# Shaping a Minibinder Against a Phosphopantetheine Attachment Site

The target is a phosphopantetheine attachment site protein from Selenomonadaceae, possibly one domain of a larger chain.

Target sequence: MDSYKEKVKELIHDIEEYEDFEDDTDLLQKGIMKSLCFMYVVTELEHEYGFTFPEDELDIKNFDTVEHIAKLVKSLVDSK

The starting binder is an 89-residue helical miniprotein: SISVEGLHRTALQFIKVLRSRAEDPEIRRALQRLYDLAARVHNLTRAELIRILDILSDIFDLIEAGDPANNERILAKIAEAGEIVARRA

Co-folded model of the target and the binder:
Amino acid sequence: MDSYKEKVKELIHDIEEYEDFEDDTDLLQKGIMKSLCFMYVVTELEHEYGFTFPEDELDIKNFDTVEHIAKLVKSLVDSK
Amino acid sequence: SISVEGLHRTALQFIKVLRSRAEDPEIRRALQRLYDLAARVHNLTRAELIRILDILSDIFDLIEAGDPANNERILAKIAEAGEIVARRA
Repeated sequence: MDSYKEKVKELIHDIEEYEDFEDDTDLLQKGIMKSLCFMYVVTELEHEYGFTFPEDELDIKNFDTVEHIAKLVKSLVDSK
Repeated sequence: SISVEGLHRTALQFIKVLRSRAEDPEIRRALQRLYDLAARVHNLTRAELIRILDILSDIFDLIEAGDPANNERILAKIAEAGEIVARRA
């Protein structure tokens, strides 16, 4: 779990270099998770871990916190 | 910073997601053509990829708004991205 959170934070910082946030910060409300960040995070997580997000999970609203994203990643990795 | 390869990968994924979200058949076909063209081109510069991603972000916002009055604007933006890619094809 912690390694997934660290990877997610790293990817967000690739786009939003100077933003500071916690694992439970609402990234949508703070304007950190916009379409580009969302698509980059999705793309690089699929590349890193070798899964494809199901279409019904590719909703920006599911990418609201680092913790939520990390849980999605872990679930998909575990189900491969 | 993000690699050129990462930007290209992100652009391709972005086009796929936009196509899956678009309801209009003409928009879906235009996005498929853009995807096919972008997937064949390997020499897009960082600046071109950033411009393409900016255009795709605009398209994302228009599709998410869900207003069919935006369909011609969406098609025009797809064409704009396609011209950037086509210069390298």

The site is largely helical, running from the target's Ser35 to His47, with Asp14 and Ile15 on one side and Leu58 to Ile60 on another. The binder meets it mainly through helices 1 and 3. Every structure and outcome here is a model's prediction, untested by experiment. Each mutant is compared with the working design, the best one so far.

## Along helix 1

The binder's Val17 rests against the target's Met39. True or false: would Val17Ala outperform the starting design?

Prediction: False, the two roughly tie. Alanine still reaches Met39, so valine's extra methyl groups seem to add little.

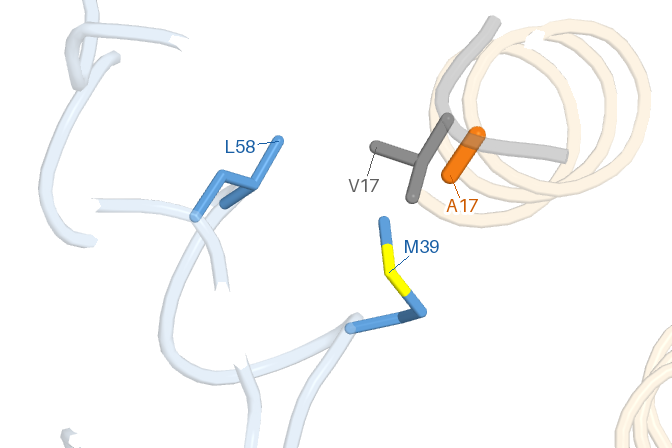
Val17Ala near Met39 and Leu58, with the old side chain gray, the new one orange and target residues blue. These views use one predicted model apiece and draw its polar contacts as dashes; the discussion ignores those that don't recur across predictions.

The binder's Phe14 lies against the target's Ser35 and Met39. Does Phe14Tyr weaken or strengthen the association?

Prediction: It weakens it. Tyrosine keeps both partners and hydrogen-bonds to Ser35, but the binder's Arg9 and Thr10 lose touch with the target's Thr43. Accommodating the hydroxyl may nudge the helix out of place.

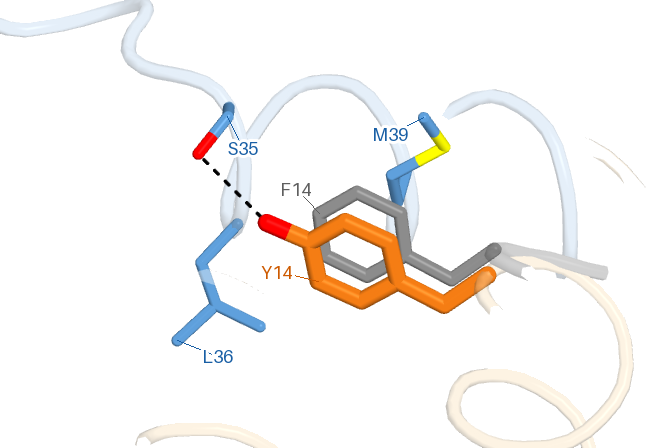
Phe14Tyr with the target's Ser35, Leu36 and Met39.

The binder's Gly6 only grazes the target's Glu44. Would Gly6Ala hurt binding?

Prediction: No, it should help greatly. Alanine merely brushes the target's Tyr40 and Glu44, and the hydrogen bonds from binder Gln13 to target Glu46 and binder Ser57 to target Ser35 disappear. Contacts don't explain the gain; alanine's stronger helix preference may steady helix 1. This mutant becomes the working design.

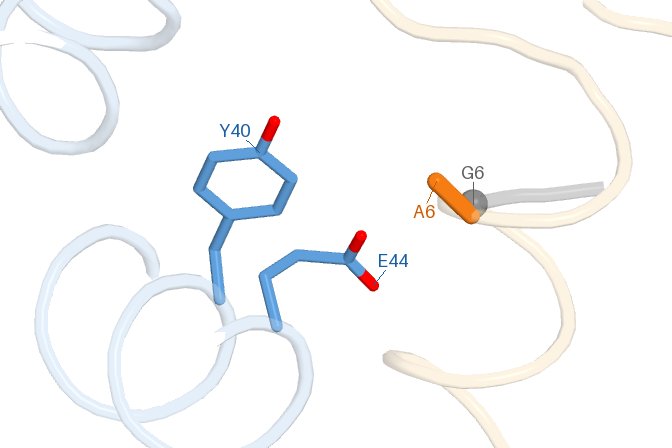
Gly6Ala with the target's Tyr40 and Glu44.

The binder's Gln13 sits against the target's Met39 and Thr43. Does Gln13Arg improve, impair or maintain binding?

Prediction: It likely maintains it. Arginine keeps those contacts and forms a salt bridge with the target's Glu46. The costs of shedding water and fixing a flexible side chain may cancel that attraction.

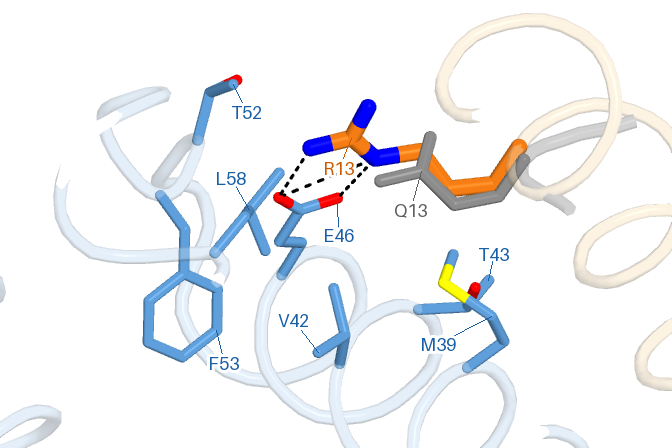
Gln13Arg with target residues including Met39, Thr43 and Glu46.

Back at the binder's Phe14, beside the target's Ser35 and Met39, is it true that Phe14His would beat the working design?

Prediction: False, it falls far behind. Histidine retains Met39 but loses Ser35. A smaller, more polar ring probably fills this space poorly.

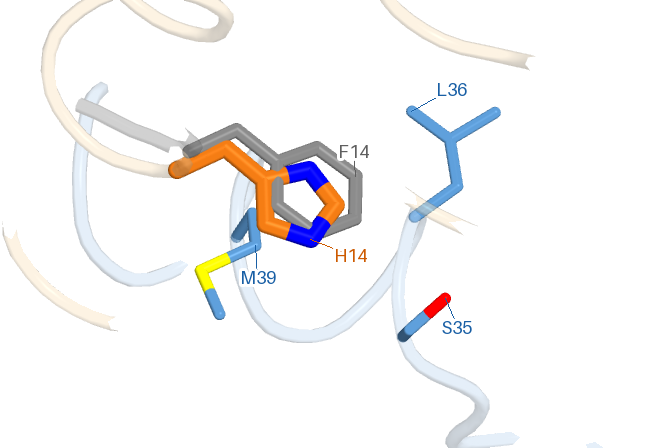
Phe14His with the target's Ser35, Leu36 and Met39.

The binder's Ala6 lightly touches the target's Tyr40 and Glu44. Does Ala6Lys loosen or tighten the association?

Prediction: Neither. Lysine leans against Glu44 without forming a salt bridge. It also suits helices, which may preserve what alanine provides.

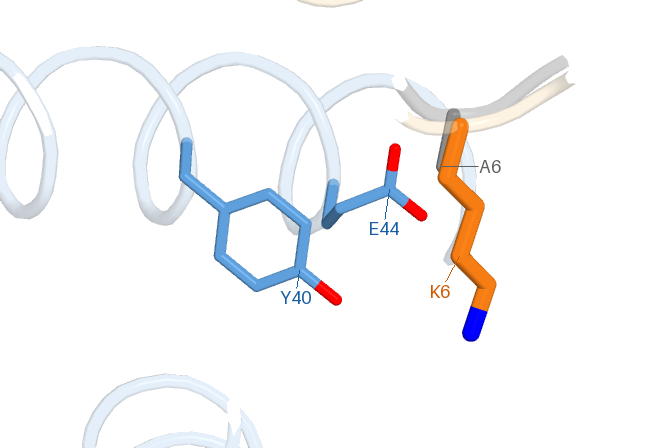
Ala6Lys with the target's Tyr40 and Glu44.

Would Phe14Val, replacing the binder ring that meets the target's Ser35 and Met39, hurt binding?

Prediction: Yes, severely. The mutant cannot be placed reliably on the target, so its contacts are unknown. Valine's short, branched side chain is plausibly a poor stand-in for a flat ring.

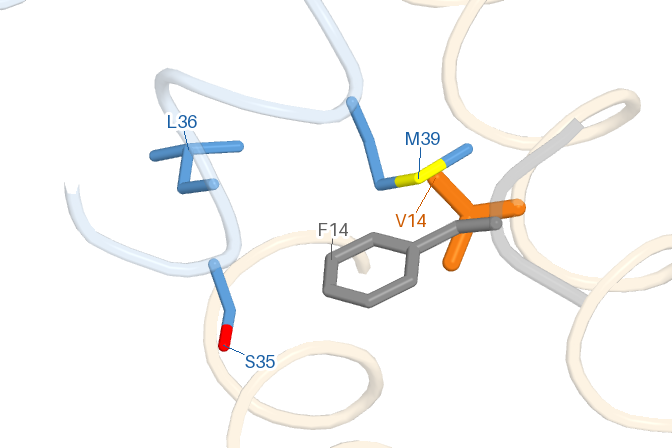
Phe14Val with the target's Ser35, Leu36 and Met39.

## Helix 3 and the N-terminal loop

In the working design, the binder's Ser57 on helix 3 skims the target's Ser35 and Leu36. Does Ser57Met improve, impair or maintain binding?

Prediction: It likely stays about level. Methionine settles against Leu36, a reasonable hydrophobic pairing, but perhaps too peripheral to matter.

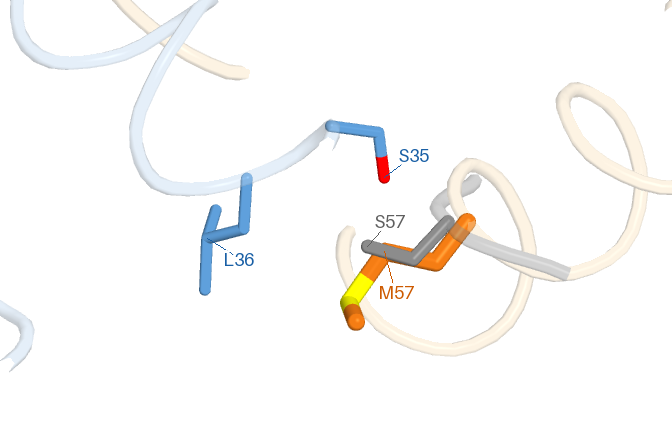
Ser57Met with the target's Ser35 and Leu36.

The binder's Ile2, in the N-terminal loop, contacts the target's Asp14 and Tyr40. True or false: would Ile2Gly come out ahead?

Prediction: False, it is about a tie. Glycine scarcely reaches either residue, while the binder's Leu7 now meets Tyr40. Neighbors may compensate, or the loop may contribute little.

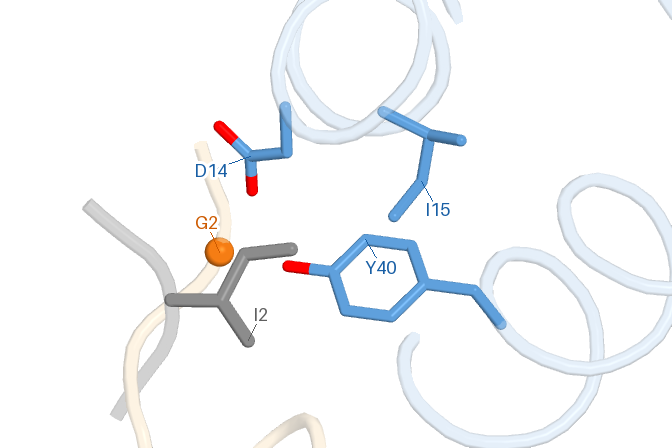
Ile2Gly with the target's Asp14, Ile15 and Tyr40.

## The face around the target's Met39 and Tyr40

Phe14Ala removes the binder's ring from beside the target's Ser35 and Met39. Does it weaken or strengthen the association?

Prediction: It weakens it sharply. Alanine touches only Met39, and the binder's Gln13 loses its own contact there. A lone methyl group probably leaves a gap.

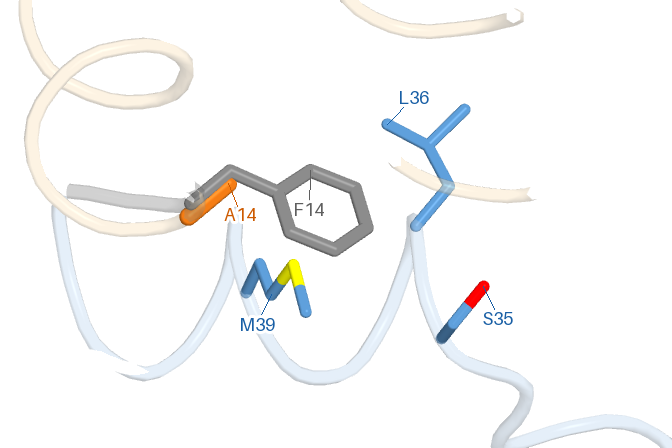
Phe14Ala with the target's Ser35, Leu36 and Met39.

The binder's Ala6 sits just within reach of the target's Tyr40 and Glu44. Would Ala6Phe harm the interaction?

Prediction: Yes, badly. No trustworthy binding arrangement emerges. A rigid ring may crowd a spot where flexible lysine can bend aside.

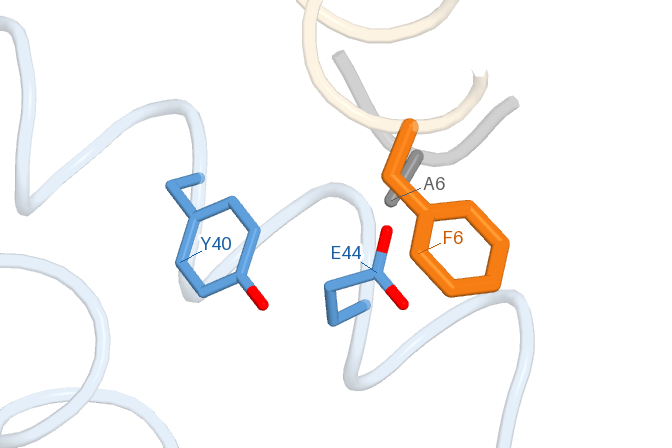
Ala6Phe with the target's Tyr40 and Glu44.

The binder's Val17 touches only the target's Met39. Does Val17Tyr improve, impair or maintain binding?

Prediction: It likely improves it. Tyrosine keeps Met39 and extends to the target's Phe38 and Leu58, while the binder's Gln13 regains its hydrogen bond to Glu46. The ring appears to cover a hydrophobic patch that valine and alanine are too short to span. The working design now carries Gly6Ala+Val17Tyr.

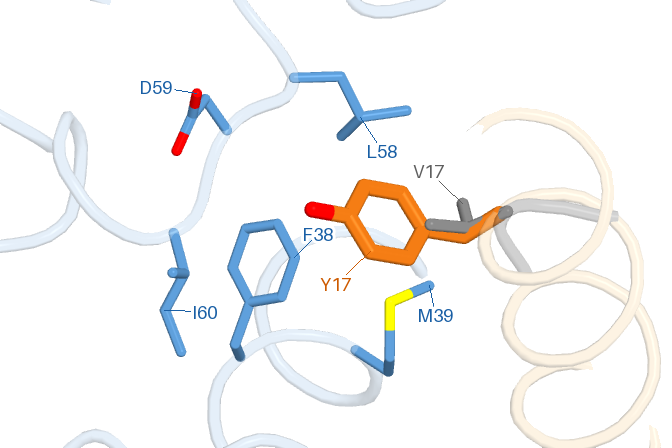
Val17Tyr with target residues including Phe38, Met39 and Leu58.

Phe14Trp enlarges the binder's ring at the target's Ser35 and Met39. Is it true that this mutant would outperform the working design?

Prediction: False, it does far worse. Tryptophan keeps both contacts and adds the target's Leu36, but the binder's Leu53 loses hold of that residue. The larger ring may disturb how helix 3 sits.

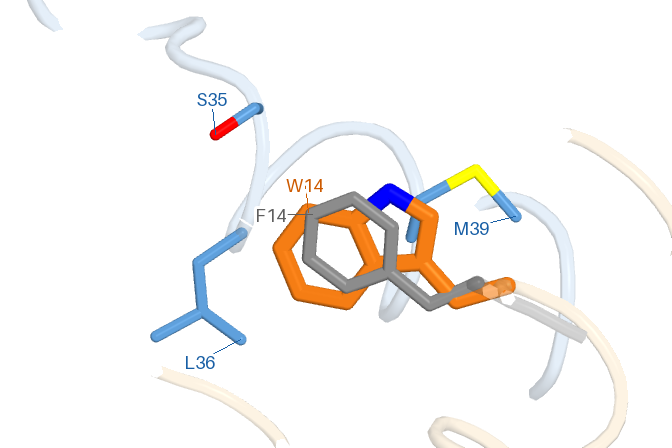
Phe14Trp with the target's Ser35, Leu36 and Met39.

The binder's Thr10 nestles against the target's Met39 and Tyr40. Does Thr10Met loosen or tighten the association?

Prediction: It loosens it. Methionine also reaches the target's Leu36, and again the binder's Leu53 loses that contact. The longer side chain seems to compete for occupied space.

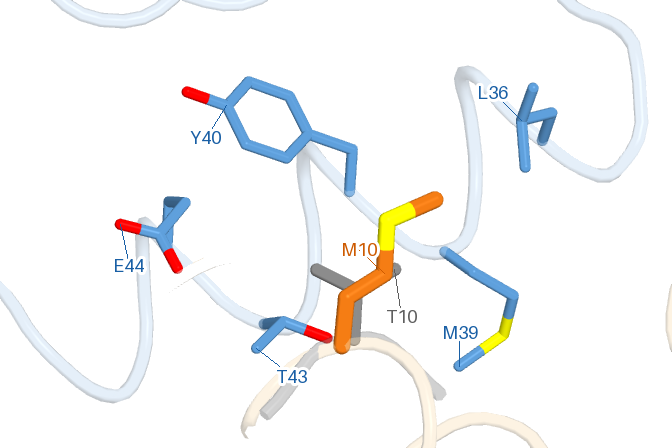
Thr10Met with target residues including Leu36, Met39 and Tyr40.

Phe14Leu puts an aliphatic side chain where the binder's ring meets the target's Ser35 and Met39. Would it hurt binding?

Prediction: Yes, by a wide margin. Leucine contacts Met39 but misses Ser35. Hydrophobicity alone seems insufficient without phenylalanine's shape and reach.

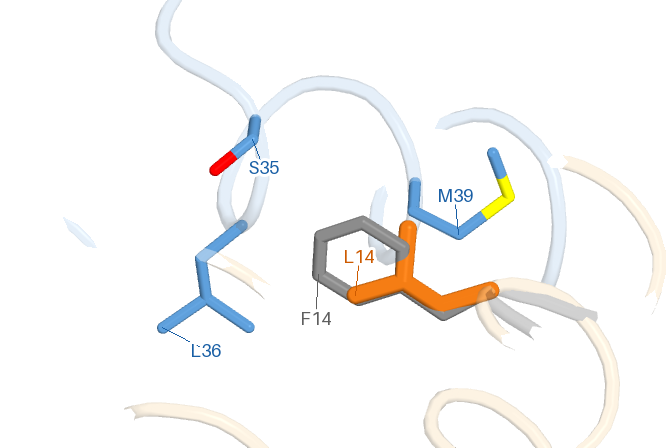
Phe14Leu with the target's Ser35, Leu36 and Met39.

## The edge beside the target's Ser35

The binder's Ser57 makes only glancing contact with the target's Ser35 and Leu36. Does Ser57Ala improve, impair or maintain binding?

Prediction: It likely maintains it. Alanine just brushes Ser35. With serine, methionine and alanine all comparable, the hydroxyl looks dispensable.

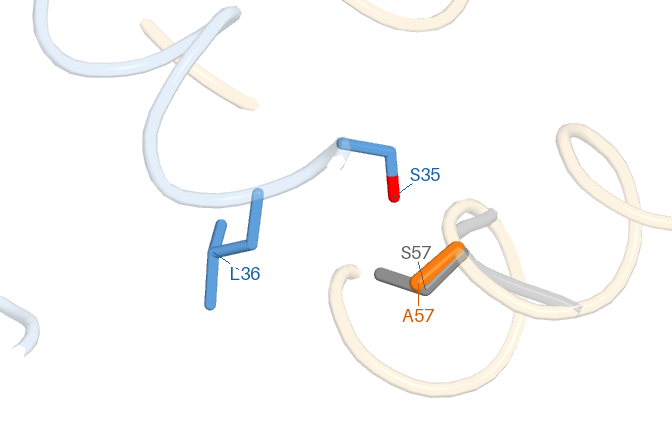
Ser57Ala with the target's Ser35 and Leu36.

## What this target wants from a binder

The best design is Gly6Ala+Val17Tyr, predicted to bind far better than the starting design, with a confidently modelled interface.

Final sequence: SISVEALHRTALQFIKYLRSRAEDPEIRRALQRLYDLAARVHNLTRAELIRILDILSDIFDLIEAGDPANNERILAKIAEAGEIVARRA

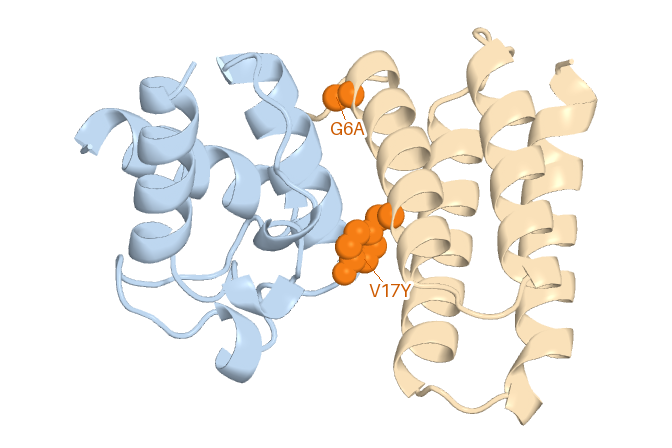
The final complex, with the target pale blue, the binder pale orange and the Ala6 and Tyr17 side chains as orange spheres.

The predictions favor a binder whose helix 1 surrounds the target's Met39 with residues 10, 13, 14 and 17. Position 14 is the most demanding: phenylalanine beats every replacement tried, whether smaller, larger or more polar. Position 17 benefits from tyrosine, long enough to reach the target's Phe38 and Leu58. Position 10 prefers compact threonine to methionine, and position 6 favors helix-friendly alanine or lysine over glycine or phenylalanine.

Around this core, the binder's Arg9 pairs with the target's Glu44 and Gln13 with Glu46, while the binder's Leu53 meets Leu36 and Phe60 meets Ser35 and Ile60. Arg9, Leu53 and Phe60 are never substituted, so their importance is unknown. Binder positions 2, 13 and 57 tolerate the changes tried.

The modelled results argue against replacing the binder's Phe14, putting a bulky ring at position 6, or crowding Leu53 away from the target's Leu36. They also caution against chasing polar contacts for their own sake: neither tyrosine's hydrogen bond at position 14 nor arginine's salt bridge at position 13 brings a predicted gain.